Side-chain swaps in a nanobody directed at a Eubacteriales histidine kinase

The starting design is a 121-residue nanobody that lies across strands, loops and a helix of a histidine kinase from Eubacteriales, using all three CDR loops and part of its framework. The structures and binding effects described here are computational predictions, not measurements.

Target sequence, possibly a single domain of the kinase: MPGTKKVKELMVPVSEYPVVYNTDTLKDAIKILKNHIDENKGHRSVIVLKREGTEEKIAGLLTVGDILNAIKVKTMCKDDDGDFTMSWSRFYHVGSLCNIITKVGEAISPLVTEFVQSEQDVSDAIRILMTNDINILPVFEGGKLVGIIRAIDILDYIGDLL

Starting nanobody: QVQLVESGGGLVQAGGSLRLSCAASGFTFSKYQMHWYRQAPGKEREWVAAITSKGNLQHYADSVKGRFTISRDNAKNTVYLQMNSLKPEDTAVYYCNVLIFRGILEYSNYWGQGTQVTVSA

Here is the predicted structure of the unmutated complex.
Amino acid sequence: MPGTKKVKELMVPVSEYPVVYNTDTLKDAIKILKNHIDENKGHRSVIVLKREGTEEKIAGLLTVGDILNAIKVKTMCKDDDGDFTMSWSRFYHVGSLCNIITKVGEAISPLVTEFVQSEQDVSDAIRILMTNDINILPVFEGGKLVGIIRAIDILDYIGDLL
Amino acid sequence: QVQLVESGGGLVQAGGSLRLSCAASGFTFSKYQMHWYRQAPGKEREWVAAITSKGNLQHYADSVKGRFTISRDNAKNTVYLQMNSLKPEDTAVYYCNVLIFRGILEYSNYWGQGTQVTVSA
């Protein structure tokens, strides 16, 4: 396997991601992500922005896993348990009300302090992903966030070489 | 208040060695990757080396691989760059860098003032 491929060659630039705001709801994020997937863009995450005065700054990342985890946690919320725990109607109603109005900012991915530089070898990224048991890394260039490299991007590259 | 202070720069002949140090304060040093960058006159700042928070992985730009070694001492809050087999092309101001994260993509970027390295032919 060639070990000279650079992270910047396999990363997804931040500009290609759909965006939401930290104050949007999970319902909003699901709609945006579904529309992005329907347009065959291939990305399964949204970048979360926050407004600071007249400027917008990146506040985080929201993956499909983050959304599902937030829905799962909220379906166990402190709602009235009622008599109909097995009812499909009650299940959908409780899940929908609890999960859909949660703010995106409350569901963003956990803090991860590992990252890679755009000029690093892909092998460096593989070692960091494996050592930390994570599937994505932010990519920096000159101290600025420029992209995200995912385990699946690396696998696609390896598959092309076989 | 985050502070990064580089030292150890100077004038050296080609083929020589220098060891740069960067003393860090104002954050939990052992939680963050540390990086070295350099900027030659008339050029953009370029990445040189990285070391993970635990010090177990080190990474280098192609131009310095095999000649430079990055290390850290978390007890002293210090990161080092051992530069061997120096070339005139290594002449630059060397900067220590840390990205401090408040979320996965939410960060603040901190630089030191830099230390000059001059390699004479």
């Amino acid at each position: 396997m060639p070990g000279t491929k650079k992270v910047k060659e396999l990363m997804v630039p931040v500009s290609e991601y759909p965006v939401v705001y930290n104050t949007d709801t999970l319902k909003d994020a699901i709609k945006i992500l579904k529309n992005h997937i329907d347009e065959n863009k291939g990305h399964r995450s949204v970048i979360v922005l926050k407004r600071e005065g007249t400027e917008e700054k990146i506040a985080g990342l929201l993956t499909v896993g983050d959304i599902l985890n937030a829905i799962k946690v909220k379906t166990m919320c402190k709602d009235d348990d009622g008599d109909f725990t097995m009812s499909w109607s009650r299940f959908y109603h409780v899940g929908s009300l609890c999960n859909i109005i949660t703010k995106v900012g409350e569901a963003i991915s956990p803090l991860v302090t590992e990252f890679v530089q755009s000029e690093q070898d892909v092998s460096d990224a593989i070692r960091i992903l494996m050592t930390n048991d994570i599937n994505i890394l932010p990519v920096f260039e000159g101290g600025k966030l420029v992209g995200i490299i995912r385990a699946i991007d690396i696998l696609d590259y390896i598959g092309d070489l076989l | 208040q985050v502070q990064l202070v580089e030292s150890g720069g100077g004038l050296v002949q080609a083929g020589g060695s220098l060891r740069l140090s960067c003393a860090a304060s104002g954050f939990t040093f052992s939680k963050y990757q540390m990086h070295w960058y350099r900027q030659a006159p008339g050029k953009e700042r370029e990445w040189v080396a990285a070391i993970t928070s635990k010090g177990n992985l080190q990474h280098y730009a192609d131009s310095v691989k095999g000649r430079f070694t990055i290390s850290r001492d978390n007890a002293k809050n210090t990161v080092y760059l051992q530069m061997n087999s120096l070339k005139p092309e290594d002449t630059a101001v060397y900067y220590c860098n840390v990205l401090i994260f408040r979320g996965i993509l939410e960060y603040s970027n901190y630089w030191g003032q830099g230390t000059q390295v001059t390699v004479s032919a």

Numbering is sequential along each chain and follows no antibody scheme. In the binder's CDR3, L99 and F101 rest against target F115 and F140, while I104, L105 and Y107 cover a largely nonpolar surface that includes target I58, L61 and L145. Binder Q33 hydrogen bonds to target E114, and binder H35 and Y37 to target Q117. CDR2 meets the target helix around I128. Binder D62, K65 and E106 form salt bridges with target K6, D121 and K50, respectively. Each trial alters the best binder so far, called the template, and is compared with it.

Trial 1 combines R102S and N109A, which appear in the modelling to compromise binding. In the template, R102 only grazes target L111, whereas N109 hydrogen bonds to the backbone of target G143. Alanine has no side-chain donor for that bond, but the variant cannot be placed reliably, so the cause remains open.

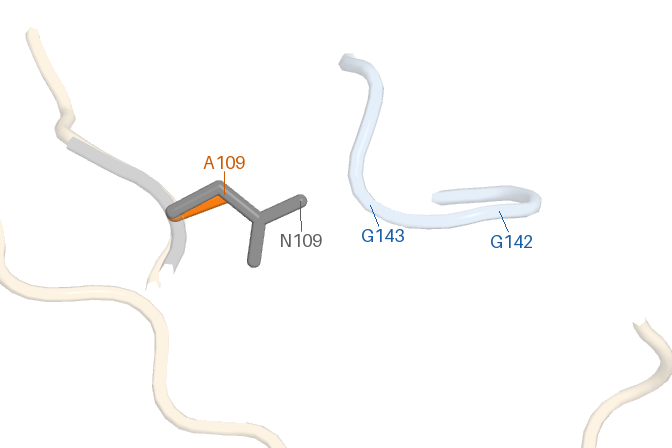
N109A beside target G142 and G143, with the old side chain in gray, the new one in orange and target residues in blue. The close-ups each come from a single predicted structure, whose polar contacts are dashed; a bond that most other predictions lack is treated as absent in the text.

In trial 2, L105T and Y107F are predicted to weaken binding greatly. Binder L105 sits among target I58, L61, P138, L145 and I148, and Y107 lies against target F140 and L145. No dependable pose emerges. Threonine, shorter and more polar, probably fills the leucine's site poorly, although loss of the tyrosine hydroxyl may also matter.

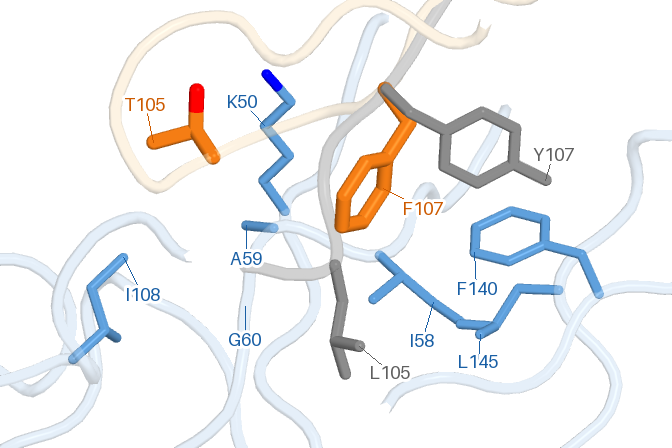
L105T and Y107F laid onto the template's pose, near target I58, A59, G60, F140 and L145.

The I104G and N109A swaps of trial 3 boost predicted affinity. Glycine gives up the isoleucine's packing against target G60, L61, S109, V112 and I136, and alanine loses the hydrogen bond to target G143. In exchange, binder L105 pairs backbone to backbone with target A59, and binder Y107 bonds to the target G143 backbone. A more flexible CDR3 may settle better against the target strand. This variant becomes the template.

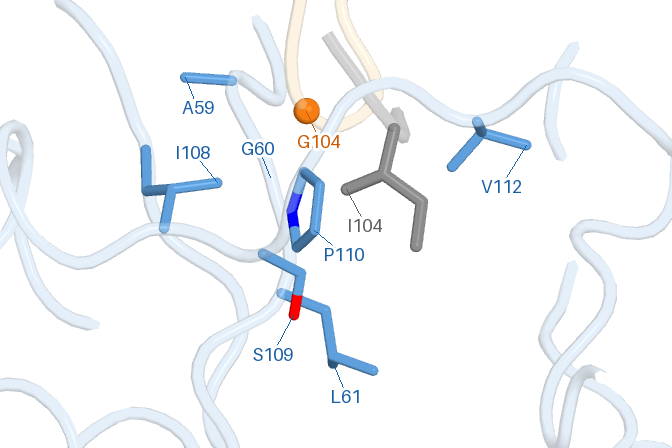
I104G among target A59, G60, L61, S109 and V112.

Swapping in L99R and E106D in trial 4 is expected to leave a far weaker binder. The template's L99 touches target F115 and F140, and its E106 pairs with target K50. The variant's placement is uncertain, but arginine would bring a long, charged side chain to a nonpolar patch, and the shorter aspartate might struggle to reach the lysine.

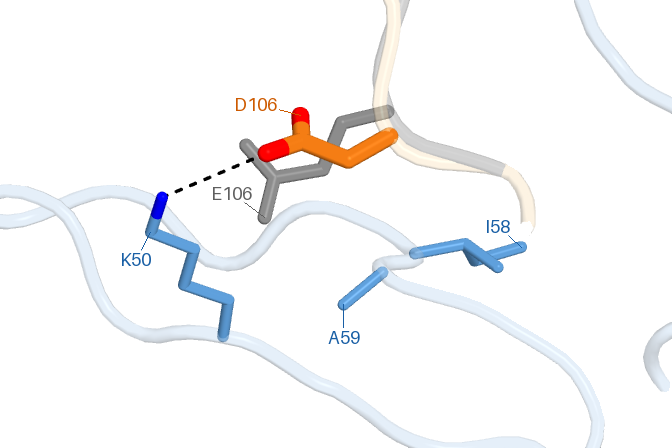
E106D near target K50, I58 and A59.

Trial 5 introduces G104Y and L105P, which appear to compromise predicted binding severely. Proline lacks an amide hydrogen and restricts the backbone, so it could disrupt both the pairing of binder L105 with target A59 and its nonpolar packing. Tyrosine adds bulk where glycine merely skims the target. Without a trustworthy pose, both explanations are inferences.

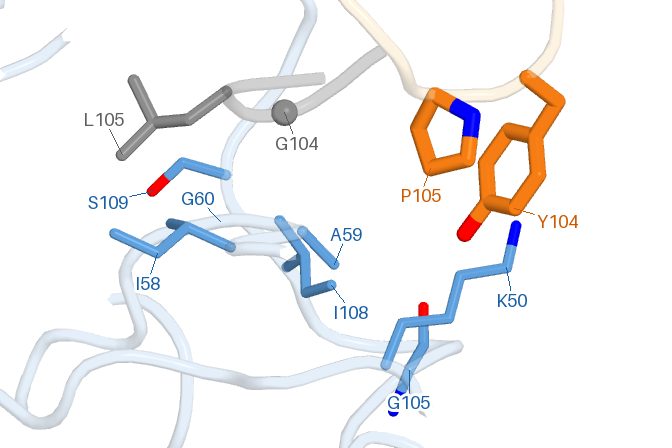
L105P and G104Y laid onto the template's pose, near target I58, A59, G60, I108 and S109.

In trial 6, H59M and F101G are predicted to weaken binding. Methionine touches target D124 and I128 but loses the histidine's hydrogen bond to D124. Glycine removes the ring that lay against target V112, F115 and F140, and binder H35 also loses its bond to target Q117. New contacts from binder L105 and Y107 apparently fail to compensate.

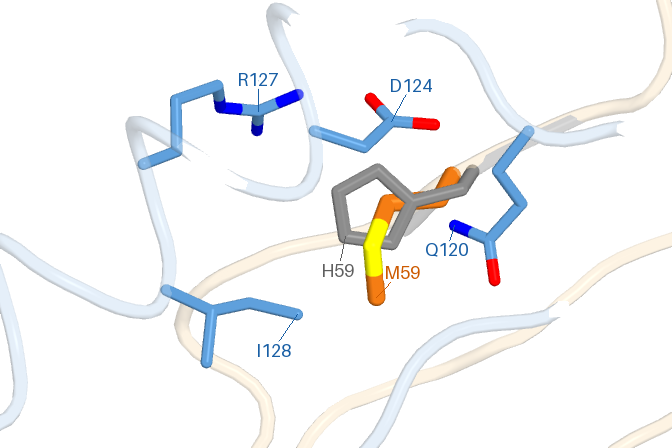
H59M beside target Q120, D124, R127 and I128.

The L99V and G104I swaps of trial 7 lower computed affinity. Valine still reaches target F115 and F140. Isoleucine recovers its original packing, but the hydrogen bonds from binder L105 and Y107 to target A59 and G143 disappear. This mirrors trial 3 and suggests that the seating of the loop matters more than the surface isoleucine covers.

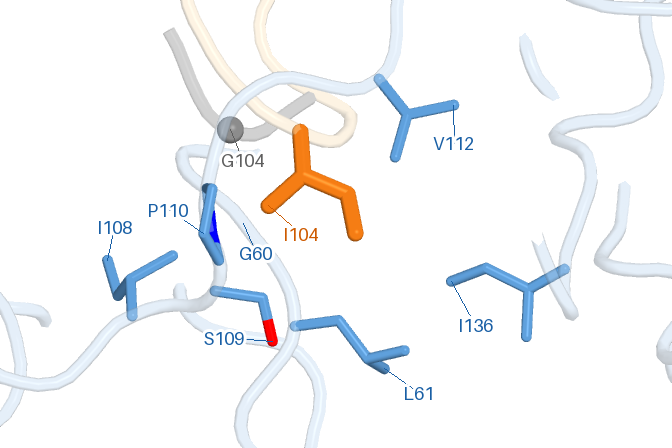
G104I among target G60, L61, S109, V112 and I136.

Introducing Y107R and A109Q in trial 8 is expected to give a much weaker binder. Binder Y107 lies against target F140 and L145 and bonds to the target backbone at G143 and L145, while binder A109 makes only glancing contact. Arginine is unlikely to reproduce the ring's fit, though no reliable structure is available to confirm this.

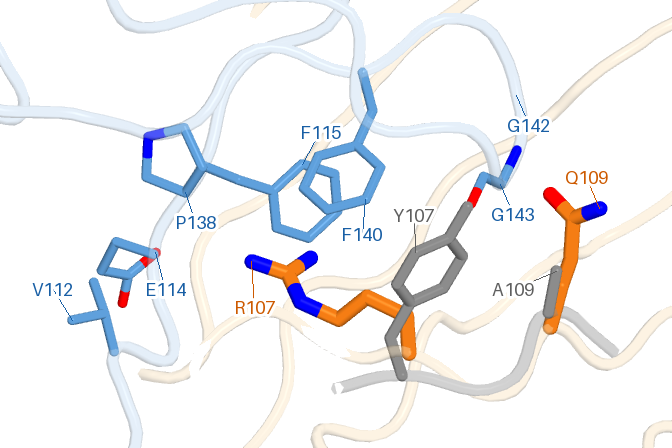
Y107R and A109Q near target F115, P138, F140, G142 and G143.

Trial 9 pairs G104L with L105I, and modelled binding appears to suffer greatly. The variant has no well-defined position on the target. Leucine returns nonpolar bulk to position 104, and isoleucine at 105 branches closer to the backbone that pairs with target A59. Either shape could unsettle the loop, even though position 105 stays hydrophobic.

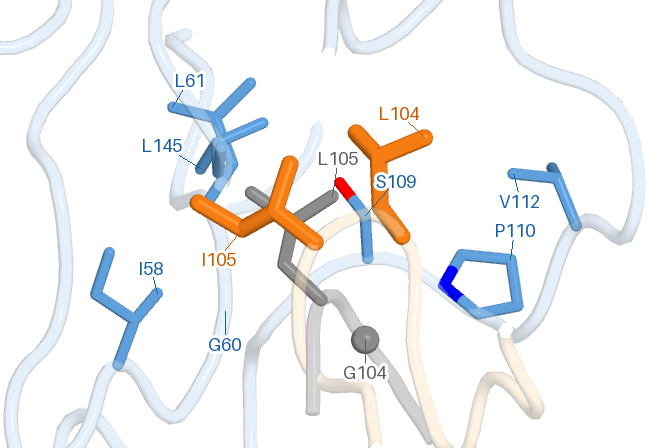
L105I and G104L among target I58, G60, L61, V112 and L145.

In trial 10, L99K and L105F are predicted to weaken binding. Phenylalanine keeps the backbone bond to target A59 and additionally reaches target L61, V112 and I148, while lysine retains contact with target F115 and F140. However, binder H35 and Y37 both lose their hydrogen bonds to target Q117, a loss that may outweigh the added packing.

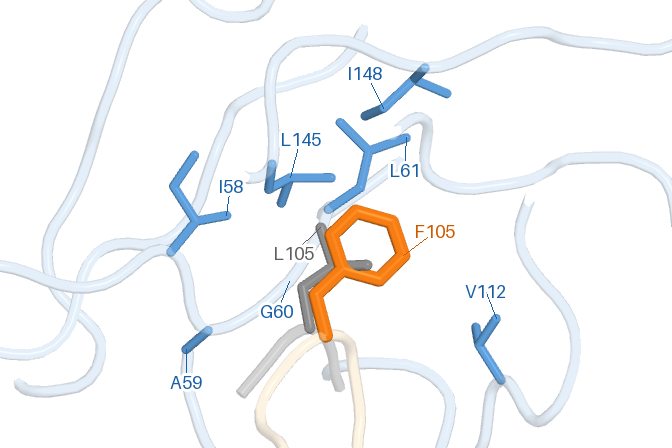
L105F among target I58, A59, L61, V112, L145 and I148.

The R102M and G104Y swaps of trial 11 compromise predicted affinity. Methionine, like arginine, only brushes target L111. Tyrosine lies against target L61, S109, P110 and V112 and makes a backbone bond with target G60, yet the bond between binder L105 and target A59 is lost. As in trial 7, extra packing here seems to come at the expense of the neighbouring backbone pairing.

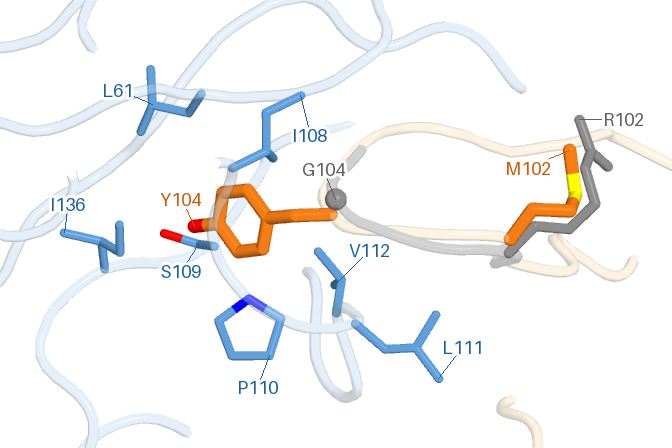
G104Y and R102M near target L61, S109, P110, L111 and V112.

Swapping in L99Y and Y107F in trial 12 is expected to leave a far weaker binder. Tyrosine at 99 keeps target F115 and bonds to the target G143 backbone, but leaves F140. Phenylalanine at 107 retains only target F140, losing the packing against L145 and the hydrogen bonds to G143 and L145. The loop plausibly loses an anchor along this edge.

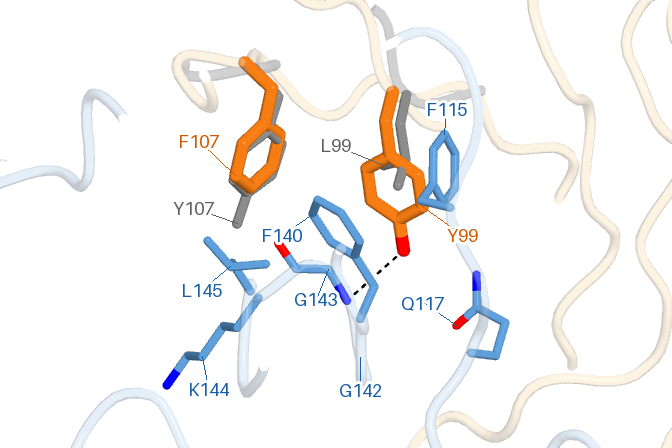
Y107F and L99Y beside target F115, F140, G143 and L145.

Trial 13 brings together S53I and L99V, which appear to boost modelled binding. Serine has no persistent target contact, whereas isoleucine reaches target T113 and E114. Valine preserves the contacts with target F115 and F140. Binder T52 and A109 gain packing, although binder Y107 loses its bond to target G143. A broader CDR2 footprint may explain the gain, but neither swap is tested alone. Both enter the template.

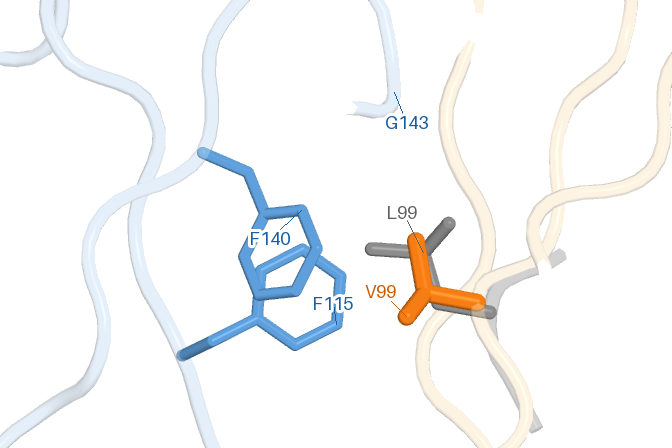
L99V beside target F115, F140 and G143.

In trial 14, F101L and G104T are predicted to weaken binding sharply. The template's F101 spans target L111, V112, T113, F115 and F140, a surface that leucine would probably cover less well. Threonine adds a branch beside the backbone at 104. The variant's pose is too uncertain to show whether either effect occurs.

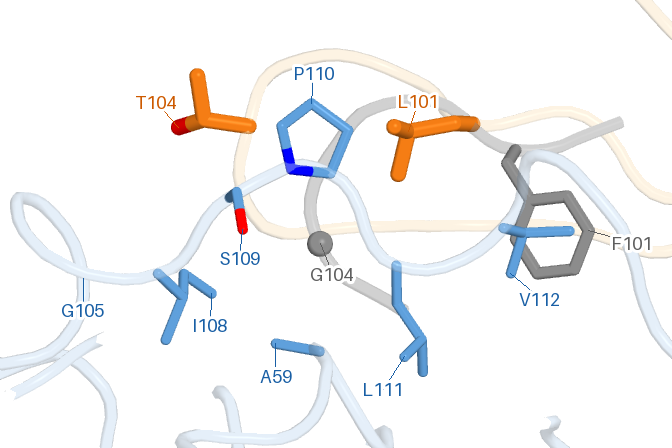
F101L and G104T near target A59, I108, S109, L111 and V112.

The A50L and F101I swaps of trial 15 greatly reduce computed affinity. Binder A50 scarcely reaches target Q120, and leucine might crowd this part of the interface. Isoleucine at 101 removes the aromatic ring next to target F115 and F140. No convincing pose results, but the outcome fits the other trials that remove this ring.

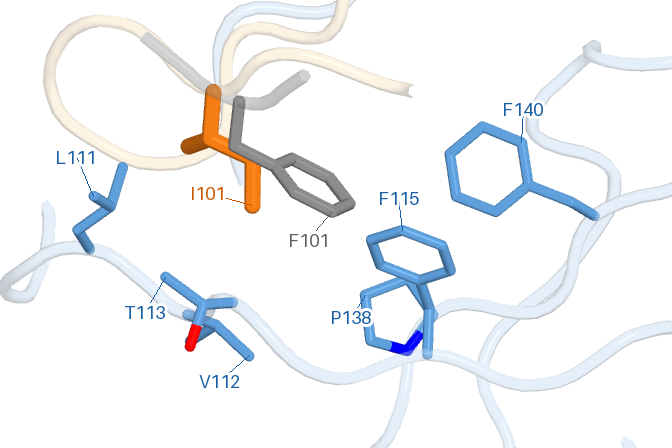
F101I among target L111, V112, T113, F115 and F140.

Introducing V99W and L105N in trial 16 is expected to give a much weaker binder. Tryptophan may be too large for the space beside target F115 and F140, and asparagine would put a polar amide among target I58, P138 and L145. These readings rest on the template, since the variant cannot be positioned with confidence.

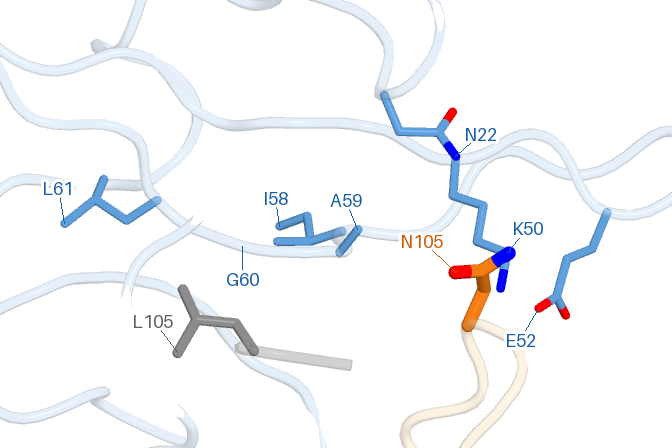
L105N laid onto the template's pose, near target K50, I58, A59, G60 and L61.

Trial 17 combines G55D and G104N, which appear to boost predicted binding. Aspartate reaches target T131, where glycine has no lasting contact. Asparagine rests against target G60, I108 and L111 and hydrogen bonds to the target backbone at L61 and S109, while binder L105 keeps its pairing with target A59. The backbones of binder I53 and K54 also gain bonds to target E114. Both loops may therefore contribute, and both swaps are carried forward.

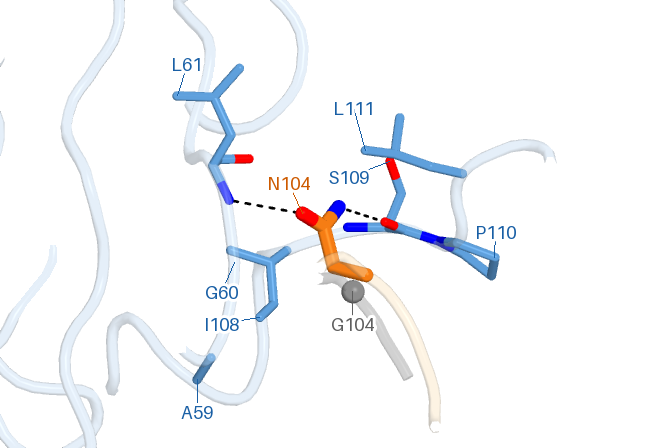
G104N among target G60, L61, I108, S109 and L111.

In trial 18, I53S and I100V are predicted to weaken binding. Serine hydrogen bonds to target E114 but gives up the isoleucine's packing against target T113 and E114, and binder K54 loses contact with target N132. Neither residue at 100 steadily touches the target. Together with trial 13, this suggests that packing at 53 is useful, although an indirect effect of I100V cannot be excluded.

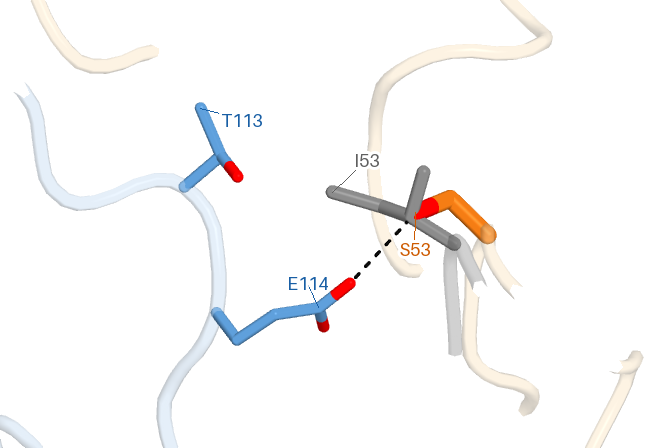
I53S beside target T113 and E114.

The best design overall is the template from trial 17, which differs from the start by S53I, G55D, L99V, I104N and N109A. It is predicted to bind far better than the starting design, and its interface is modelled with confidence.

Final nanobody: QVQLVESGGGLVQAGGSLRLSCAASGFTFSKYQMHWYRQAPGKEREWVAAITIKDNLQHYADSVKGRFTISRDNAKNTVYLQMNSLKPEDTAVYYCNVVIFRGNLEYSAYWGQGTQVTVSA

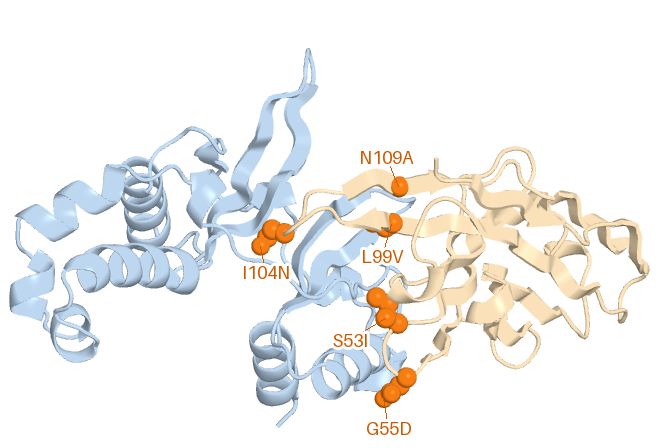
The final complex, with the target in pale blue, the binder in pale orange and side chains that differ from the start as orange spheres.

The predictions favor a binder whose CDR3 covers the target's nonpolar surface while hydrogen bonding to its exposed backbone. Because the swaps come in pairs, preferences at single positions are inferred. The favored core has valine or leucine at 99 and phenylalanine at 101 against target F115 and F140, leucine at 105 against target I58, P138 and L145, and tyrosine at 107 along target F140 and L145. Position 104 does best with asparagine or glycine, both of which preserve the backbone pairing of binder L105 with target A59. Around this core, the best design keeps Q33 on target E114, H35 and Y37 on target Q117, H59 on the target helix and E106 on target K50. It accommodates alanine at 109 and extends CDR2 with isoleucine at 53 and aspartate at 55.

The predictions disfavor designs with charged or aromatic residues at 99, bulky nonpolar or beta-branched residues at 104, or any tested replacement of F101, L105 or Y107. They also disfavor added packing that costs the hydrogen bonds to target A59 or Q117.